The starting design is an antibody Fv that sits against a largely helical patch of a bacterial DUF3606 domain-containing protein. All structures and binding outcomes here are computed predictions, and none has been measured in an experiment.

Target sequence: MTFHQQEKTMPDDLSNRGGQDRSRINVNEEHEVRYWTEALGVDEETLRKAVAEAGTSAEAVRTFLGKQ

Starting design: VH: QVQLVQSGAEVKKPGASVKVSCKGSGYTFIDYFMHWVRQAPGQRLEWIGEIFPFTGRTKYNQKFKGRVTLTVDISASTAYMELSSLRSEDTAVYYCARFTPPGAFDIWGQGTLVTVSS VL: DVVMTQSPLSLPVTPGEPASISCRSSQSLSESSSYNSLNWYLQKPGQSPQLLIYGVSNRASGVPDRFSGSGSGTDFTLKISRVEAEDVGVYYCMQDDGTRYTFGQGTKVEIK

Predicted structure:
Amino acid sequence: MTFHQQEKTMPDDLSNRGGQDRSRINVNEEHEVRYWTEALGVDEETLRKAVAEAGTSAEAVRTFLGKQ
Amino acid sequence: QVQLVQSGAEVKKPGASVKVSCKGSGYTFIDYFMHWVRQAPGQRLEWIGEIFPFTGRTKYNQKFKGRVTLTVDISASTAYMELSSLRSEDTAVYYCARFTPPGAFDIWGQGTLVTVSS
Amino acid sequence: DVVMTQSPLSLPVTPGEPASISCRSSQSLSESSSYNSLNWYLQKPGQSPQLLIYGVSNRASGVPDRFSGSGSGTDFTLKISRVEAEDVGVYYCMQDDGTRYTFGQGTKVEIK
């Protein structure tokens, strides 16, 4: 039996199985802050403000940052 | 059923270019970095670079300086790696891999063999 | 630059017995941040790599509990409590140091 990562439960963003993908940003985790600041091209202060104002949805944060 | 499906094997002559595609499905393509990693025969895995599809932001391993270009087509949920000025040392299996906020490559494509020979 | 060194490079095992793979980084992973960015991947014969362990000790989805990761600083270990035939392949550690992604040489596990 081989390991099949696509069919199994994963940590929050690693194992989103089927259905609607709901990418969420957790600014209390250093690796997520690093991930999203690099991904979105913003500094940590800007990311934290976006999450505070728009919520944790990656879509909402992207939309918020597009208005700034 | 998150999947990454890559284009087929390529045979190239030295000095040519190759462009490998990687189509993602089953997830929100624009929210995840796509990375490229290669493995020459009998060698360890070697990181090539990354791209974030939503912003198009890239980062490259300096070893490939000037020879690699990563791009995306968001409407097709497809990432591309182009490697130019090919040499025999570039013969390898090339993988795309999704990188996630916990900091891991959780899903890998099936690999694309690129053979560079005279 | 971080260099990741694995030992042993070849590990013949008897099914049912434990196995242990060491990974050492040239620089401490915890020294400049609280990130635990050490991962383990398994590449079974003829397959793509697959994630086993992320963040030093967290099992990826679908990975059996016979796999465990531990370590800190420069020294990290993957343990298999009882090796099964399906566990053969090459095991890689990987470290993300903020600027690049570095794999160890690999440890080839095979049934003897």

Numbering runs sequentially along each chain, not by an antibody scheme. Binder residues are marked heavy or light, and all others belong to the target.

Target Y35 lies at the centre, surrounded by heavy F33, F99 and P101. On one side, heavy D31 hydrogen-bonds to target S23, rests against W36 and forms a salt bridge with R62, which heavy I30 and F54 also touch. Heavy F52, T55, R57 and K59 cover the target from E38 to G41. On the other side, light S34 and Y35 meet target E30, and light D96 pairs with target R34. Each mutant is built on the running best, initially this design, and compared with it.

Consider heavy F33L + heavy T100F + light Y35K, which is predicted to worsen binding greatly. Heavy F33 lies against target Y35, E38 and A39, light Y35 against target E30, H31 and R34, and heavy T100 only grazes target Y35. The mutant cannot be placed reliably. Losing both rings while adding bulk nearby may spoil the fit, but no single substitution can be blamed.

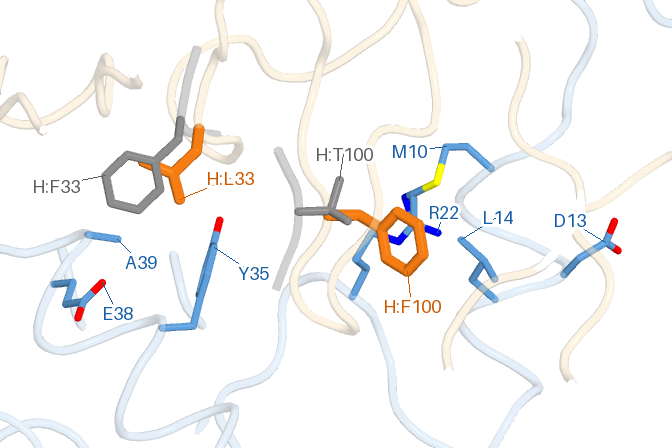
Heavy F33L + heavy T100F near target Y35, E38 and A39, with old side chains gray, new ones orange and target residues blue. The close-ups each come from a single predicted structure, whose polar contacts are dashed; the discussion ignores those that don't recur across predictions.

The model says heavy D31I + heavy F99H + heavy D106I severely weakens the interface. No dependable pose emerges. Isoleucine cannot reproduce the side-chain bonds of heavy D31 to target S23 and R62, and histidine offers target Y35 a more polar neighbour than heavy F99. Either could matter, as could an indirect effect from heavy D106, which has no stable contact.

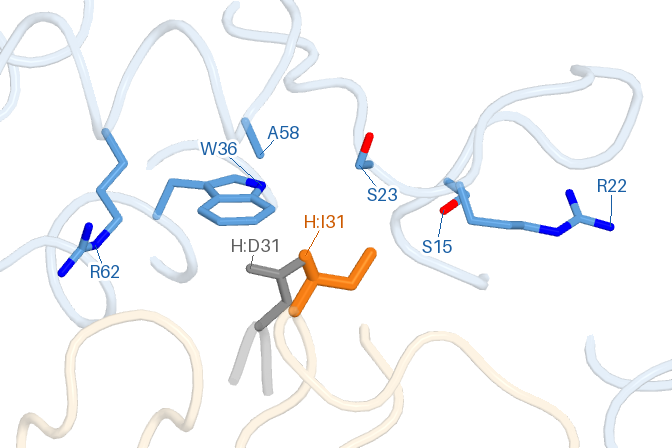
Heavy D31I with target S23, W36 and R62.

Carrying light S33E, the binder is expected to attach with about equal firmness. The serine only brushes target E30, and the glutamate finds no lasting partner. Heavy P102 gains contact with target P11, while heavy T28 loses its backbone hydrogen bond to D21. The substitution is not kept.

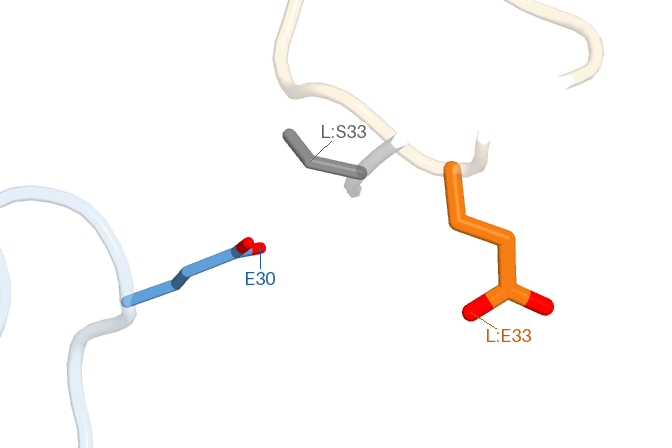
Light S33E with target E30.

The heavy F52L + heavy P101Y + light S34N mutant's predicted engagement fades sharply. The original residues touch target A39, the E32/Y35/W36 cluster and E30, respectively, but the mutant's position is too uncertain to describe. A tyrosine may be too large for the proline's niche, although that substitution is not tested alone.

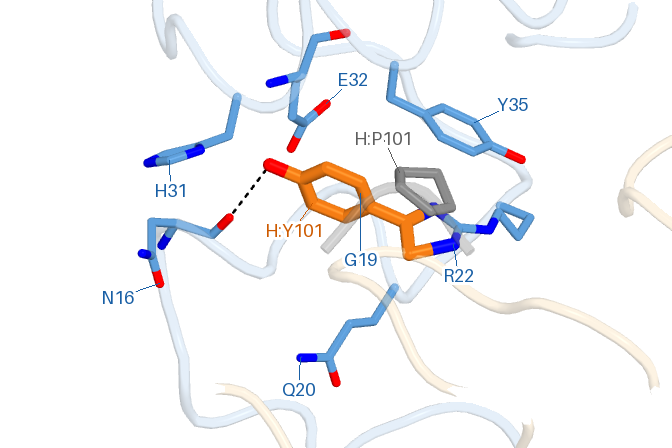
Heavy P101Y with target H31, E32 and Y35.

Consider heavy P102M, which tends to leave predicted binding alone. Methionine settles against target H31, which the proline only skims, but the binder shifts and heavy T28 loses its backbone bond to D21. The added packing brings no net benefit, and the starting design remains the running best.

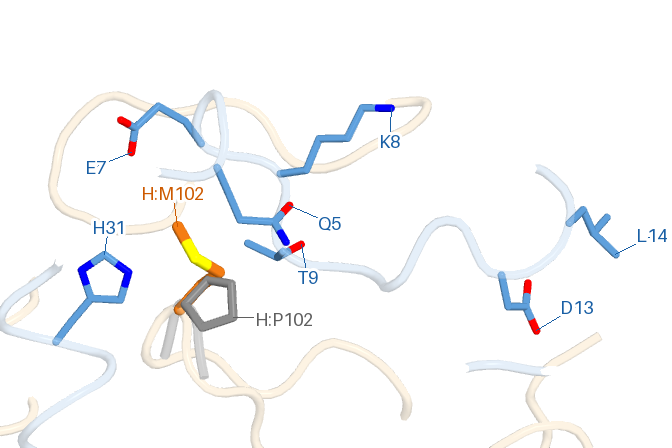
Heavy P102M with target D13, L14 and H31.

According to the model, heavy D31G + heavy P101A + light Y35L greatly weakens the interface. It leaves no trustworthy pose. Each substitution shrinks a contacting side chain: the acid that pairs with target R62, the proline against target Y35 and W36, and the ring beside target H31 and R34. Together they plausibly remove too much of the binding surface.

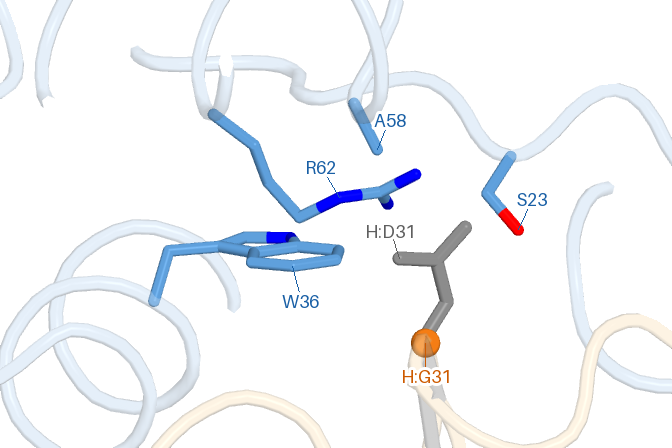
Heavy D31G, with the mutant laid onto the earlier pose, near target S23, W36 and R62.

With heavy D106Y, the binder is predicted to attach less firmly. The aspartate has no regular target partner, and the tyrosine merely grazes Q5 and Q6. As the binder moves, heavy P102 gains target H31, but heavy P101 leaves E32, and heavy T28 and F99 lose backbone bonds to target D21 and Y35. Heavy D106 may therefore help set the shape of its loop.

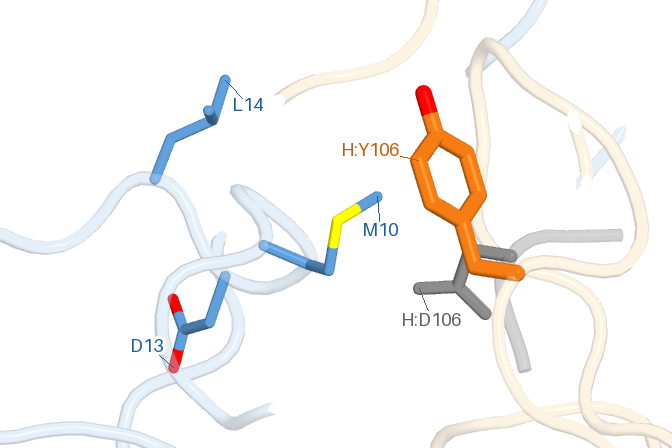
Heavy D106Y with target M10, D13 and L14.

The heavy D31T + heavy F54Y mutant's modelled engagement falls steeply. Both original residues contact target R62, and the mutant has no reliable placement. Threonine can hydrogen-bond but lacks the charge for a salt bridge. Every mutant so far that replaces heavy D31 fares far worse, which suggests the acid matters, though each has other substitutions too.

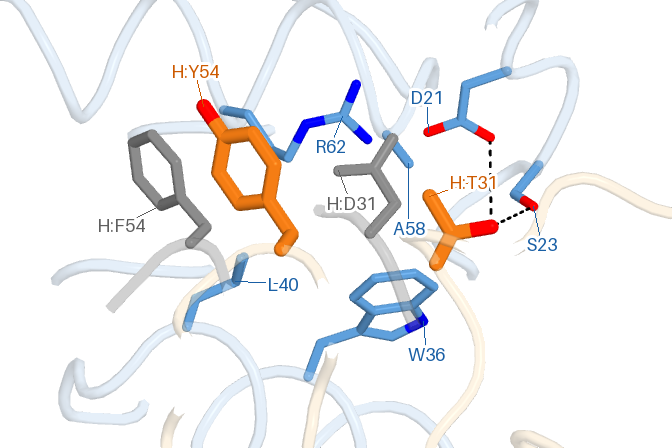
Heavy D31T + heavy F54Y with target S23, W36, L40 and R62.

Consider heavy P101I, which is expected to worsen binding. Isoleucine keeps the proline's contacts with target E32 and Y35 but loses W36. The binder shifts, giving up the backbone bonds of heavy T28 and F99 and the salt bridge from light D96 to target R34. Proline's compact ring and constrained backbone probably suit this spot better than a branched chain.

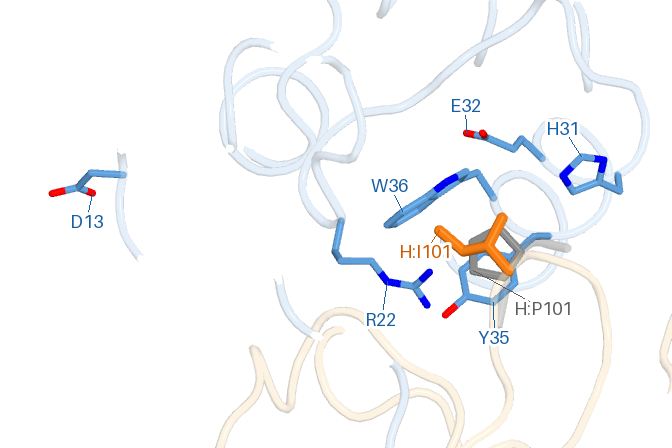
Heavy P101I with target E32, Y35 and W36.

The model says heavy P102S strengthens the interface. The proline's faint touch on target H31 disappears, and serine makes no stable contact. The pose changes, with hydrogen bonds lost from heavy T28 to target D21 and from light S34 to target E30. The contacts do not explain the gain, though serine may let the loop relax. This mutant becomes the running best.

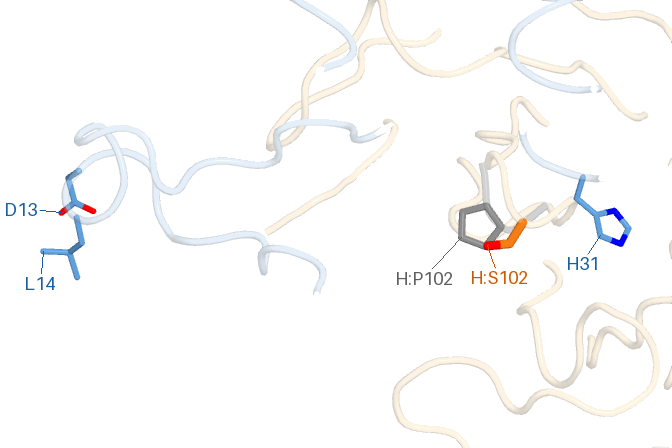
Heavy P102S with target D13, L14 and H31.

Carrying heavy R98K + light Y35F + light N36S, the binder is predicted to hold about as firmly. In the running best, heavy R98 forms a salt bridge with target D21, which lysine drops. Light F35 keeps the tyrosine's packing against target R34, adds a backbone bond to it and reaches E30. Light S36 grazes R34, where the asparagine has no steady contact. Heavy F99 loses its backbone bond to target Y35 as the pose moves. Gains and losses may cancel, and nothing is carried forward.

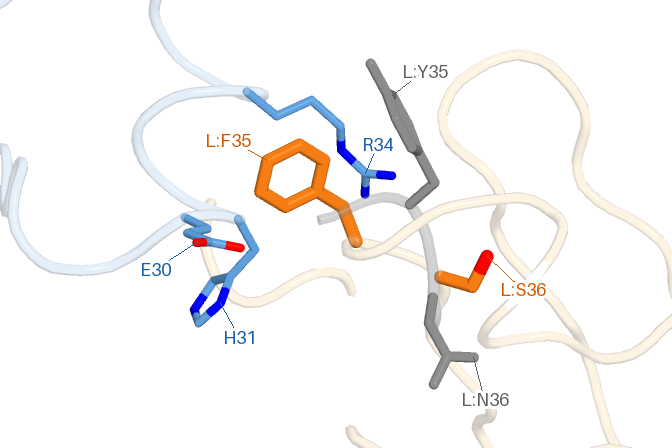
Light Y35F + light N36S near target E30, H31 and R34, with the old binder laid onto the new pose.

The heavy F52H + heavy F54V + light Y101F mutant's computed engagement fades drastically. Heavy H52 keeps target A39 and hydrogen-bonds to its backbone, but lacks the phenylalanine's contact with target Y35. Heavy V54 no longer holds R62, and light position 101 has no steady contact either way. In the shifted pose, heavy T55 leaves target A39 and L40. New bonds from heavy Y32 to target S23 and heavy R57 to target E38 apparently cannot offset the lost packing.

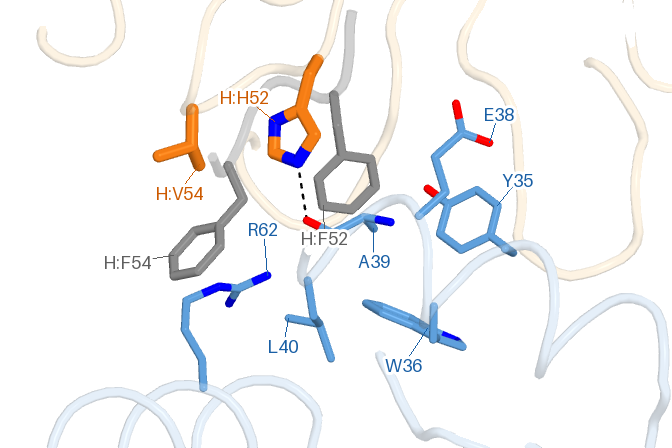
Heavy F52H + heavy F54V with target Y35, A39, L40 and R62.

Consider heavy F54V + light Y35F, which tends to worsen predicted binding. The binder shifts, and valine scarcely reaches target R62, while light F35 extends its contacts from R34 to E30 and H31. Since light Y35F also appears in a neutral mutant, heavy F54V is the likelier cause. A broad ring can lie along an arginine in a way that a short valine cannot.

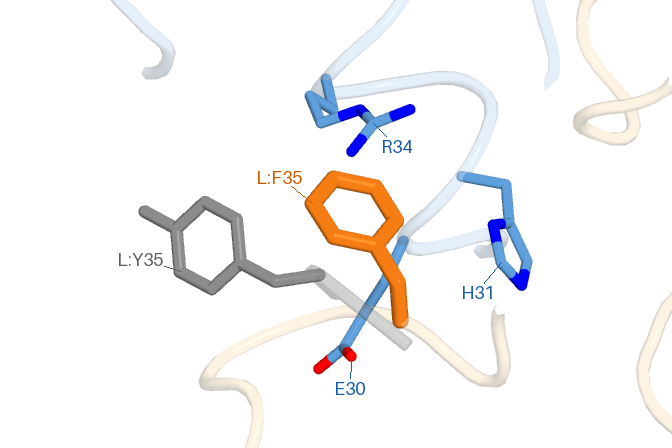
Light Y35F near target E30, H31 and R34, with the old binder laid onto the new pose.

In the model, heavy I30L + heavy F52A + light E31F strengthens the interface. Leucine preserves the contact with target R62. Alanine gives up the ring's packing against target Y35 and A39, only skimming E38 and A39, and light position 31 has no stable contact before or after. The binder resettles, gaining a hydrogen bond from heavy Y32 to target S23 and losing backbone-mediated bonds at heavy F33, T55 and R57. The contacts offer no clear explanation, although less bulk at heavy 52 may ease the fit. All three substitutions join the running best.

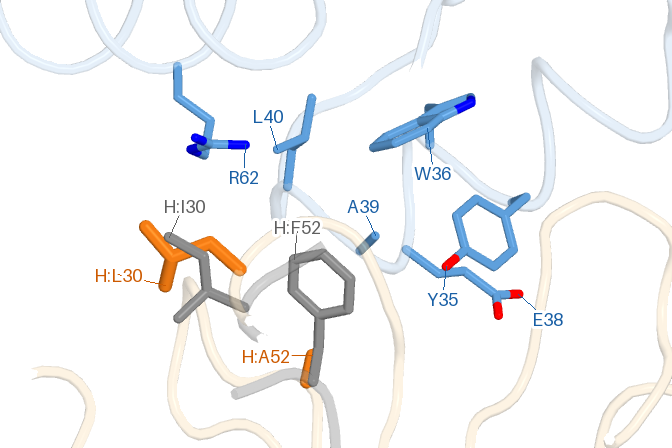
Heavy F52A + heavy I30L with target Y35, E38, A39 and R62.

Carrying heavy F33I + heavy F99L, the binder is expected to attach more firmly. Heavy I33 still touches target Y35, E38 and A39 and regains the backbone bond to target Y35. Heavy L99 retains both packing and a backbone bond to that tyrosine. Heavy A52 now rests on target A39 and light D96 pairs with R34, although heavy Y32 loses its bond to S23 and heavy T55 leaves L40. Smaller aliphatic side chains may seat the target's ring more comfortably. The pair is carried forward, with the credit shared.

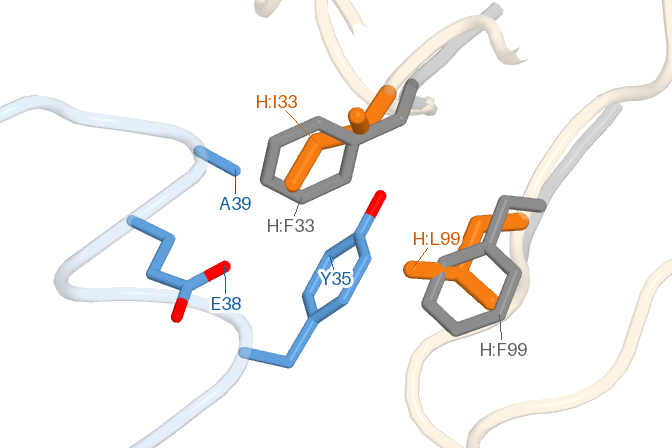
Heavy F33I + heavy F99L with target Y35, E38 and A39.

On this background, the light S33E mutant's predicted engagement remains about steady. Neither serine nor glutamate makes a lasting target contact, so the added charge seems to lie outside the interface. The running best is unchanged.

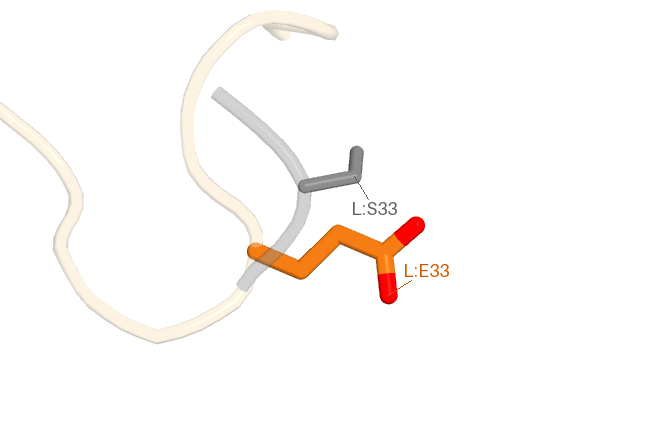
Light S33E, with the old binder laid onto the new pose and no target residue close enough to draw.

Consider heavy T100W, which is predicted to worsen binding. Like threonine, tryptophan only brushes target Y35, and the pose shifts. The contacts do not account for the decline, but the large ring may disturb the loop between heavy L99 and P101. It is not kept.

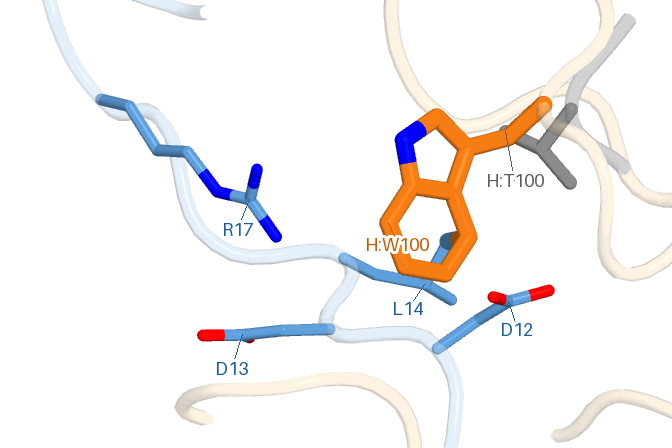
Heavy T100W with target D12, D13, L14 and R17.

The best design overall carries heavy I30L + heavy F33I + heavy F52A + heavy F99L + heavy P102S + light E31F. It is predicted to bind far better than the start, and its interface is modelled with confidence.

Final design: VH: QVQLVQSGAEVKKPGASVKVSCKGSGYTFLDYIMHWVRQAPGQRLEWIGEIAPFTGRTKYNQKFKGRVTLTVDISASTAYMELSSLRSEDTAVYYCARLTPSGAFDIWGQGTLVTVSS VL: DVVMTQSPLSLPVTPGEPASISCRSSQSLSFSSSYNSLNWYLQKPGQSPQLLIYGVSNRASGVPDRFSGSGSGTDFTLKISRVEAEDVGVYYCMQDDGTRYTFGQGTKVEIK

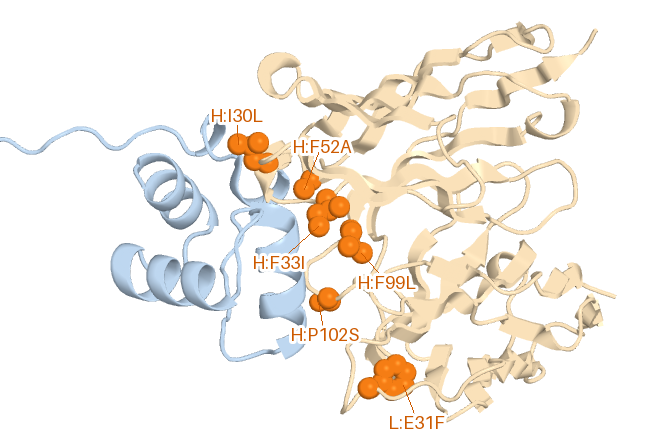
The final complex, with the target pale blue, the binder pale orange and side chains that differ from the start as orange spheres.

For this target, the predictions favor compact hydrophobic side chains around target Y35: isoleucine at heavy 33, leucine at heavy 99 and proline at heavy 101, which also reaches target E32 and W36. They favor keeping aspartate at heavy 31 for target S23 and R62, with an aliphatic residue at heavy 30 and phenylalanine at heavy 54 against the same arginine. The best design also retains salt bridges from heavy K59 to target E38 and light D96 to target R34, though neither position is varied. An aromatic ring at light 35 appears to suit target H31 and R34. Serine is favored at heavy 102, and alanine fits at heavy 52, at least alongside its companion substitutions.

The predictions argue against large aromatics at heavy 100 or 106 and against replacing heavy P101. On evidence from combined substitutions only, they also disfavor removing the heavy D31 charge or shortening heavy F54. Extra contacts alone are a poor guide, since the improved mutants all reduce side-chain bulk somewhere while keeping target Y35 and R62 engaged.